The starting design is an antibody Fv that sits against a largely helical surface of a WYL domain-containing protein from Chromatiaceae. All structures and outcomes here are computed rather than measured, so read each change in binding as a prediction.

The target sequence, possibly one domain of the protein: MQKYRWEKMKKLQKRICSIPYYRREQYDLLREASIDKETFSISYEEMMAITESTHRDMESKGFHVVRVYVDIYELLEWATSLSISLNPESRTKFAMEKLKELIFSKSVTVCN

The starting design: VH: QVQLVESGPGLVQPSQSLSITCTVSGFSRSYYLDHWVRQSPGKGLEWLGVITTLGRKNYNAAFISRLSITKDNSKSQVFFKMNSLQPNDTAVYYCDRAFPTSHAMDYWGQGTLVTVSA VL: DVLMTQSPLSLPVSLGDQASISCRSSQTLENEFGENWLEWYLQKPGQSPKLLIYKASNREYGVPDRFSGSGSGTDFTLKISRVEAEDLGVYYCFQSRHKPSTFGGGTKLEIK

Predicted complex (target, then binder):
Amino acid sequence: MQKYRWEKMKKLQKRICSIPYYRREQYDLLREASIDKETFSISYEEMMAITESTHRDMESKGFHVVRVYVDIYELLEWATSLSISLNPESRTKFAMEKLKELIFSKSVTVCN
Amino acid sequence: QVQLVESGPGLVQPSQSLSITCTVSGFSRSYYLDHWVRQSPGKGLEWLGVITTLGRKNYNAAFISRLSITKDNSKSQVFFKMNSLQPNDTAVYYCDRAFPTSHAMDYWGQGTLVTVSA
Amino acid sequence: DVLMTQSPLSLPVSLGDQASISCRSSQTLENEFGENWLEWYLQKPGQSPKLLIYKASNREYGVPDRFSGSGSGTDFTLKISRVEAEDLGVYYCFQSRHKPSTFGGGTKLEIK
């Protein structure tokens, strides 16, 4: 099923991008662990609203948007193993690595 | 109040195994990392290994063949085991905590002296 | 393993002096985001080491502002602007960029 969907998208030459989705019960730890704390100064509900708005915006630009559900503990272990902090770039890199585990694609873009 | 307390055997005979229990309190163990470090006059401070939030282990390669770190979150305990001790393993052994995105050990136990008889 | 070389090995001072301790690593401690994974610890007589500085220049909570860390890549410095009696002990640098993590040999800060 997943393979068929990806091959269909290749035929349409549709660009694929990912958006990280965080869990409500993990939001406080995500804020504490991230060096850009102001990014998470808003409520979880506001963050999700922005995330959903970004999803719709990227779809309107012709992307197929893939939701990457992020477990904070997996993210933290990944960052720790590489000796990197959590910042916008490293969170994006993690989401890209998770997306690659799900699909086989030459064209993978981070949703802005 | 964050505390880490090491409990070990004190004296160990050559070729025997070392077991140390670290009892932790004052913080959630489920997401902090637990490091182990030893200190000896001949080698100074040596990092031995870590058990991570998800229970993954990363050991110093020099000790990997004889080292085992495990934990029991329900008891708030971390267990350190090292096999085949020799006199040059005599040291003060510490358990340490680090926040998950950090290797900076912000709290150390008081240490437990382990002496391996000659 | 990354070799951590501290100098001097012993630093005699008078109270109120400025003190400067050097740490050099055999490999760069800088990651792809420009972060330097170098910590400083102080071990006072009869005590366990205590964290002073993380990521080369950030003071741990409760550390007086007379302590400052600087440097990047392979060369790092800890400075104490006005030495107090409570600052005496052995200072260790520690790298956490490369496995295994390694300590410097220590610098003993002591009274002349």

Numbering is sequential along each chain and follows no antibody scheme. Heavy-chain Y31, T53 and L54 rest against target Y73, while heavy-chain T52 and R56 meet target E77 with a hydrogen bond and a salt bridge. CDR-H3 covers target L29, A33 and L76. Light-chain N31, E35, W37, K55 and S96 hydrogen-bond to the target loop spanning S83 to S85. Nearby, light-chain F33 lies on target I84, E89 and S90, and light-chain E32 pairs with target K93. Each variant is compared with the template, meaning the best design so far.

Where heavy-chain S28T is made, predicted affinity is preserved. Threonine adds a methyl group to this CDR-H1 position, but neither residue keeps a steady hold on the target. The template stays as it is.

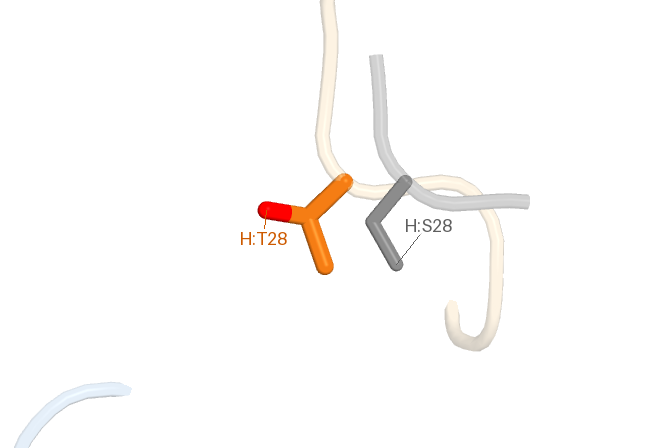
Heavy-chain S28T has no target residue near enough to draw; close-ups show the old side chain in gray, the new one in orange and any target residues in blue. Here and below, any dashes link polar atoms that lie close in one sampled model; a bond that most other predictions lack is treated as absent in the text.

With light-chain S96N, predicted binding improves. Both residues at this CDR-L3 position hydrogen-bond to target S83 through their backbone, so the local contact does not explain the gain. Across the interface, heavy-chain S30 now touches and hydrogen-bonds to target Y73, and heavy-chain Y31 bonds to target E77, suggesting a small change in how the Fv sits. This variant becomes the template.

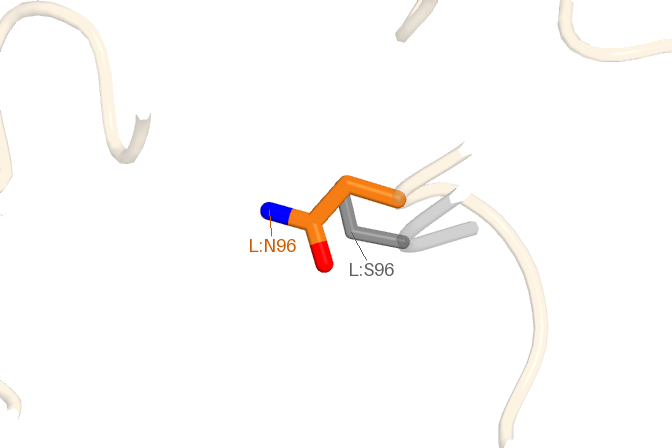
Light-chain S96N is shown, with no target residue near enough to draw.

The modelled effect of light-chain E35L on binding is a large reduction. In the template, this CDR-L1 glutamate hydrogen-bonds to both the backbone and the side chain of target S85. A leucine side chain can make neither bond, which probably accounts for the loss, although the variant cannot be placed reliably enough to read its contacts. Glutamate stays.

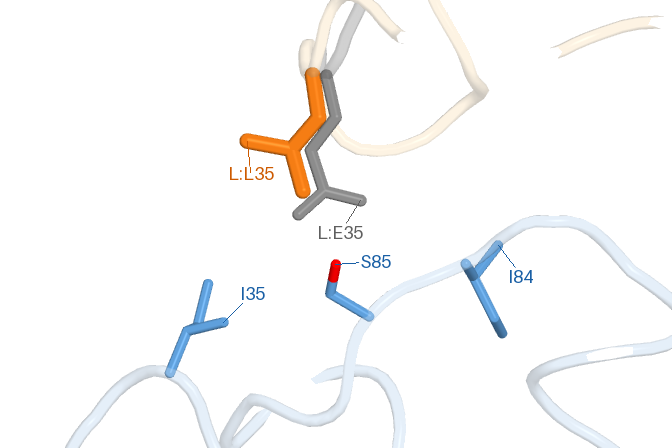
Light-chain E35L is shown beside target I35, I84 and S85.

When heavy-chain S28T is made again, now alongside light-chain N96, computed affinity holds level. Heavy-chain R56 gains some packing against target E77, but the mutated position still has no lasting contact, and the mutation is not kept.

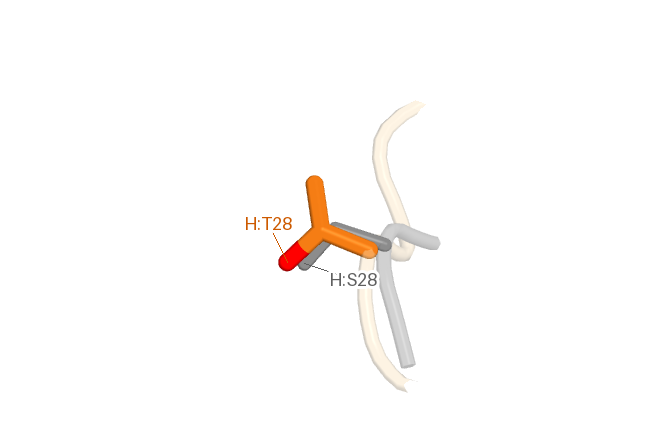
Heavy-chain S28T is shown, with no target residue within drawing range.

With heavy-chain S30T/F99L/D106A, binding is predicted to improve. At position 30, threonine gives up serine's contacts with target Y73 and only grazes target L29 and E32. In CDR-H3, leucine at 99 loses the phenylalanine's packing on target L29, E32 and A33, and position 106 loses a negative charge while remaining out of steady contact.

The gains appear among the neighbors. Heavy-chain Y31 hydrogen-bonds to target T80, and heavy-chain R56 and P100 settle against target E77 and A33, respectively. In exchange, heavy-chain Y31 leaves target L29, and heavy-chain T101 loses a bond to the backbone of target E32. The loops may fit better overall, but no single mutation can take the credit. All three enter the template.

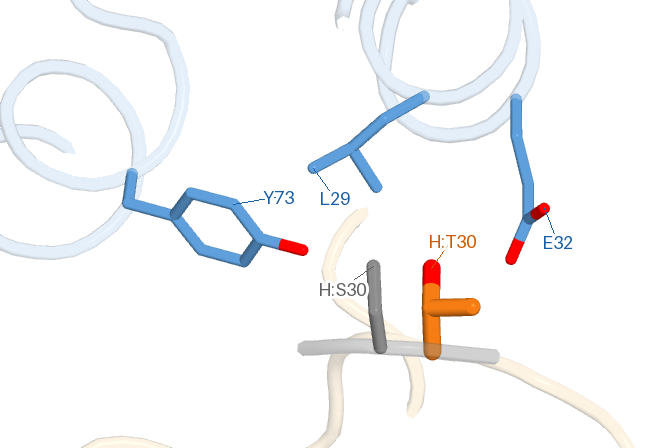
Heavy-chain S30T is shown with target L29, E32 and Y73.

The effect of heavy-chain T30S/A104P with light-chain N96G is a reduction in predicted binding. Heavy-chain S30 brushes target L29 and E32 as threonine does, and also Y73. Heavy-chain position 104 makes no steady contact either way, and light-chain G96 keeps the backbone bond to target S83. However, heavy-chain Y31 loses its bond to target T80, and heavy-chain H103 comes away from target S83. Proline restricts a backbone and glycine loosens it, so altered loop shape is a plausible cause. The template is unchanged.

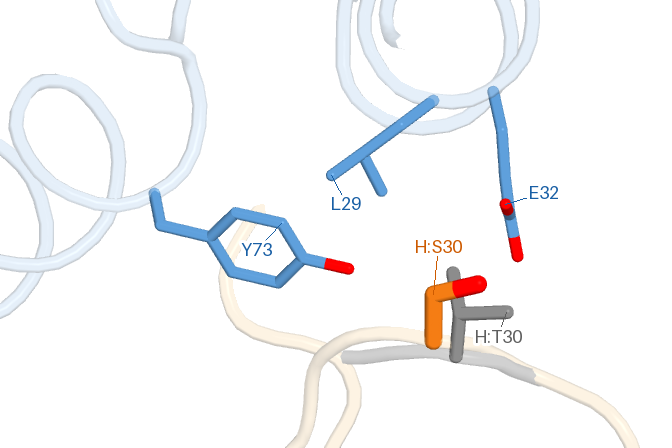
Heavy-chain T30S is shown with target L29, E32 and Y73.

Where heavy-chain R29N/H103G is made, modelled affinity climbs. Asparagine at 29 lies against target E32 as arginine does, so that contact needs no positive charge. Glycine at 103 gives up the histidine's packing on target T80 and S83, while the backbone of heavy-chain Y31 gains a hydrogen bond to target E32. The smaller residues may let CDR-H1 settle more closely, though their contributions cannot be separated. Both are carried forward.

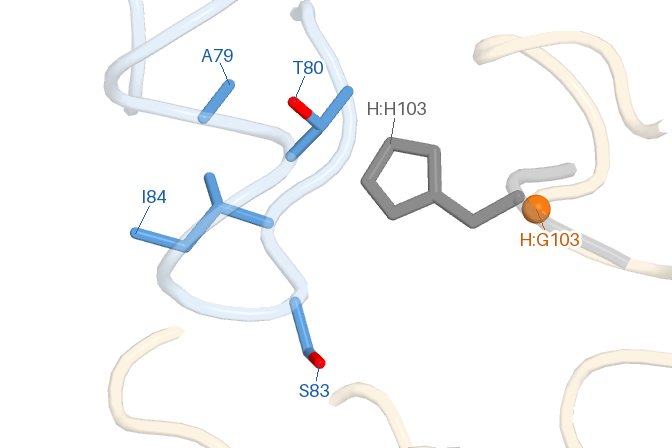
Heavy-chain H103G is shown with target A79, T80, S83 and I84.

With heavy-chain L33F and light-chain F33H together, predicted binding suffers badly. The heavy-chain position, in CDR-H1, contacts target T80 with either side chain. In CDR-L1, phenylalanine spans target I84, E89, S90 and K93, whereas histidine keeps only I84 and E89, adding a hydrogen bond to the latter. Heavy-chain Y31 and T52 also lose packing on target E77, and that tyrosine loses its bond to target T80. Crowding from the larger heavy-chain residue, poorer coverage by the polar light-chain ring, or both could be responsible. Neither mutation is kept.

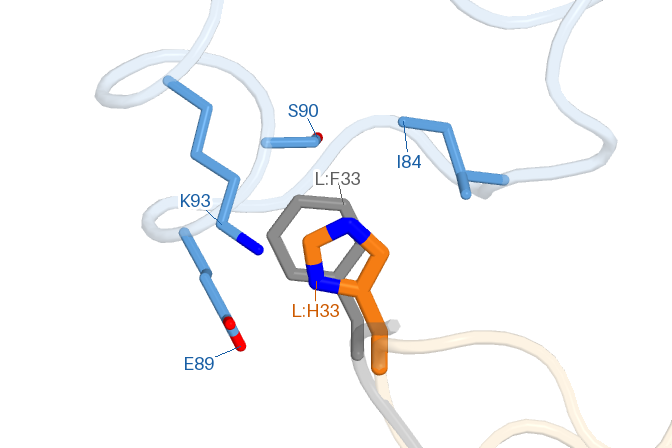
Light-chain F33H is shown with target I84, E89, S90 and K93.

The computed effect of heavy-chain T30S with light-chain N96S is neutral. Both serines keep the existing backbone hydrogen bonds, to target E32 and S83 respectively, although heavy-chain position 30 stops packing on target L29 and heavy-chain Y31 loses its backbone bond to target E32. The earlier advantage of light-chain N96 is not evident in this combination, a reminder that a mutation's value can depend on its surroundings. The template retains heavy-chain T30 and light-chain N96.

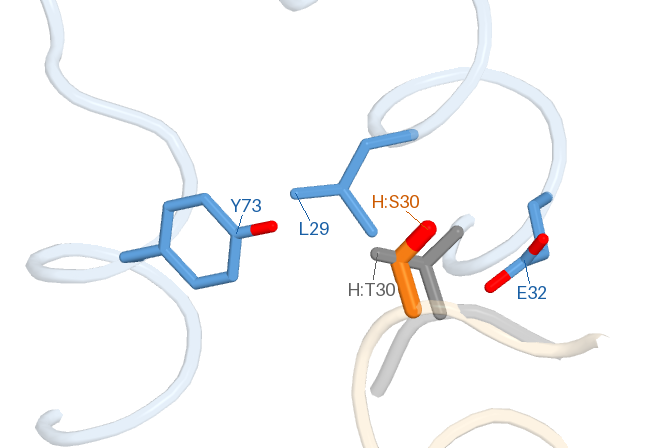
Heavy-chain T30S is shown beside target L29, E32 and Y73.

Where light-chain F33V is made alone, predicted affinity falls sharply. The ring's broad contact with target I84, E89, S90 and K93 shrinks to glancing touches on target N87 and E89. Hydrogen bonds from heavy-chain Y31 to target E32 and from heavy-chain R56 to target T80 also disappear. Valine is hydrophobic too, so the position seems to need the reach and flat face of phenylalanine, which stays in the template.

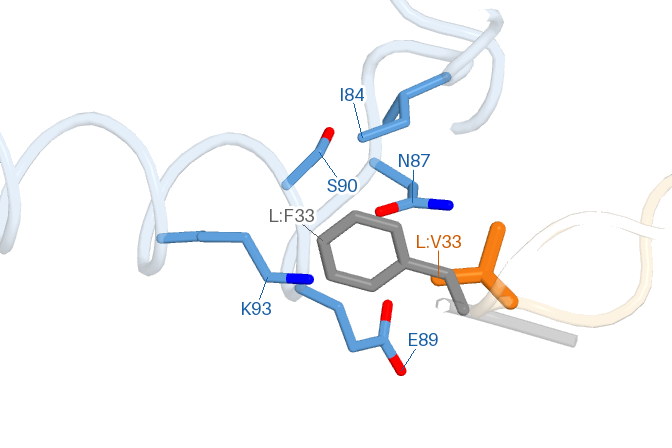
Light-chain F33V is shown with target I84, N87, E89, S90 and K93.

With light-chain F33V/K99W, modelled binding suffers. Here valine reaches target E89 and K93 but still lacks the ring's contacts with target I84 and S90. In CDR-L3, lysine at 99 skims target T80, S81 and S83, and tryptophan skims only the first two. Heavy-chain Y31 and R56 lose their hydrogen bonds to target T80, though the tyrosine now leans on it and light-chain N31 gains contact with target I84. The drop is smaller than with valine alone, so tryptophan may compensate indirectly, but the variant is set aside.

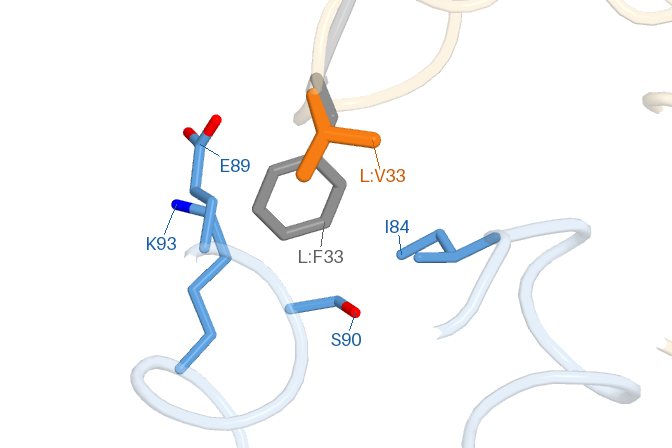
Light-chain F33V is shown with target I84, E89, S90 and K93.

Judged against the template, light-chain R97K is predicted to be neutral. Arginine at this CDR-L3 position lightly touches target L82 and S83, and lysine only S83. Keeping the charge at such a marginal contact probably changes little, and arginine remains.

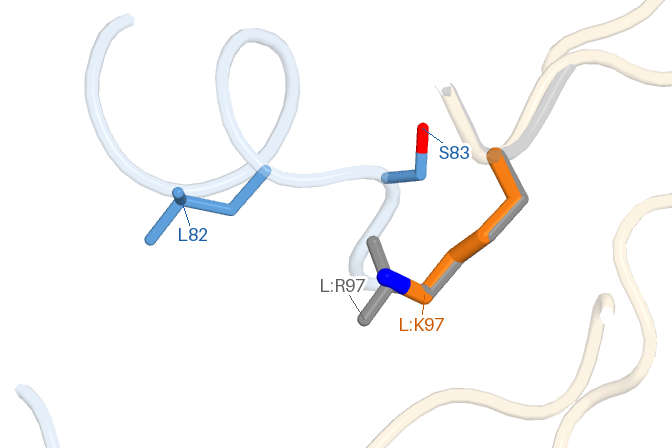
Light-chain R97K is shown beside target L82 and S83.

Where heavy-chain N29P is made, expected affinity is preserved. Proline has less contact with target E32 than asparagine does, heavy-chain T30 leaves target L29, and heavy-chain Y31 loses its backbone bond to target E32. These CDR-H1 contacts appear to be dispensable here. The template does not change.

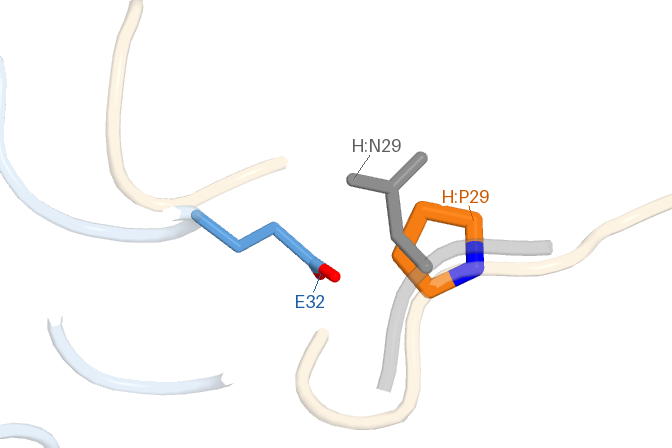
Heavy-chain N29P is shown beside target E32.

With heavy-chain N29L and light-chain N31D, predicted binding suffers severely. In the template, heavy-chain N29 rests on target E32, and light-chain N31 hydrogen-bonds to the backbone of target S83. The variant's placement is too uncertain to show what replaces these contacts. Aspartate lacks asparagine's side-chain hydrogen-bond donor and adds charge to an already acidic CDR-L1, which could explain the loss, but the leucine may also contribute. Neither mutation is adopted.

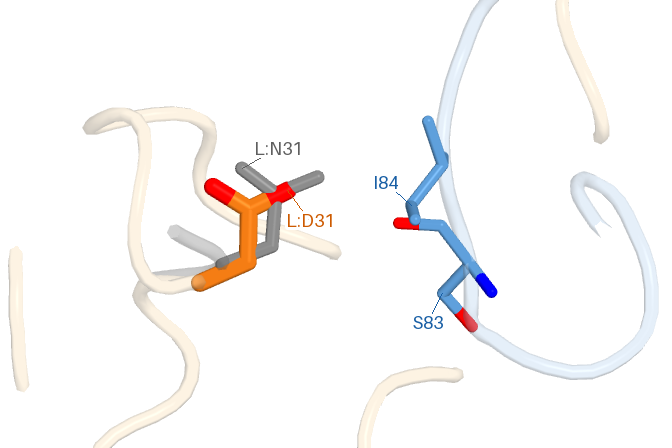
Light-chain N31D is shown with target S83 and I84, with the variant laid onto the template's pose.

The best design overall carries heavy-chain R29N/S30T/F99L/H103G/D106A and light-chain S96N. It is predicted to bind far better than the starting design, and its interface is modelled with confidence.

Its sequence: VH: QVQLVESGPGLVQPSQSLSITCTVSGFSNTYYLDHWVRQSPGKGLEWLGVITTLGRKNYNAAFISRLSITKDNSKSQVFFKMNSLQPNDTAVYYCDRALPTSGAMAYWGQGTLVTVSA VL: DVLMTQSPLSLPVSLGDQASISCRSSQTLENEFGENWLEWYLQKPGQSPKLLIYKASNREYGVPDRFSGSGSGTDFTLKISRVEAEDLGVYYCFQNRHKPSTFGGGTKLEIK

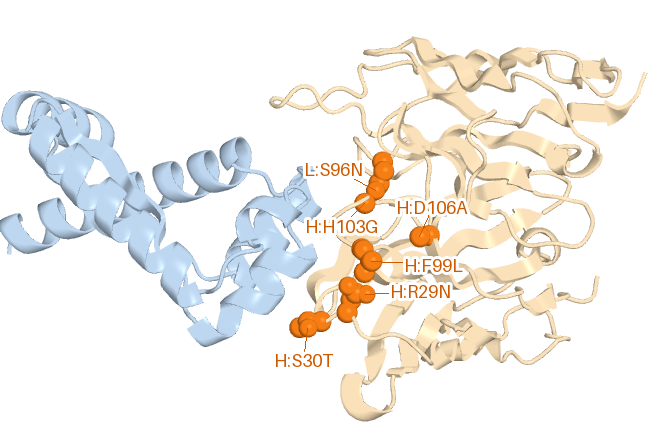
The whole final complex is shown with the target in pale blue, the binder in pale orange and the side chains that differ from the start as orange spheres.

Against this target, the predictions favor a binder that holds two neighboring patches. At the target's S83 to S85 loop and the helix beyond, they favor a broad, nonpolar aromatic ring at light-chain 33 and a hydrogen-bond acceptor such as glutamate at light-chain 35. These two preferences have the clearest support, since each is tested by a single mutation. Light-chain N31, W37, K55 and the backbone at 96 add hydrogen bonds to the loop, and acidic light-chain E32 pairs with target K93.

On the target helix running from Y73 to S81, the favored design uses heavy-chain Y31 for both aromatic packing and hydrogen bonds to target E77 and T80. Heavy-chain T52 and R56 offer target E77 a hydroxyl and a positive charge, while heavy-chain L33, L54 and P100 supply nonpolar contact. These roles rest on the modelled contacts, as none is mutated alone. Smaller residues at heavy-chain 99, 103 and 106 are favored in the combinations tried, and conservative changes at heavy-chain 28 and light-chain 97 make little difference. The predictions argue against shrinking light-chain F33 or making light-chain E35 hydrophobic. With less certainty, because each comes with other mutations, they also disfavor aspartate at light-chain 31, histidine at light-chain 33, glycine at light-chain 96, extra bulk at heavy-chain 33, leucine at heavy-chain 29 and proline at heavy-chain 104.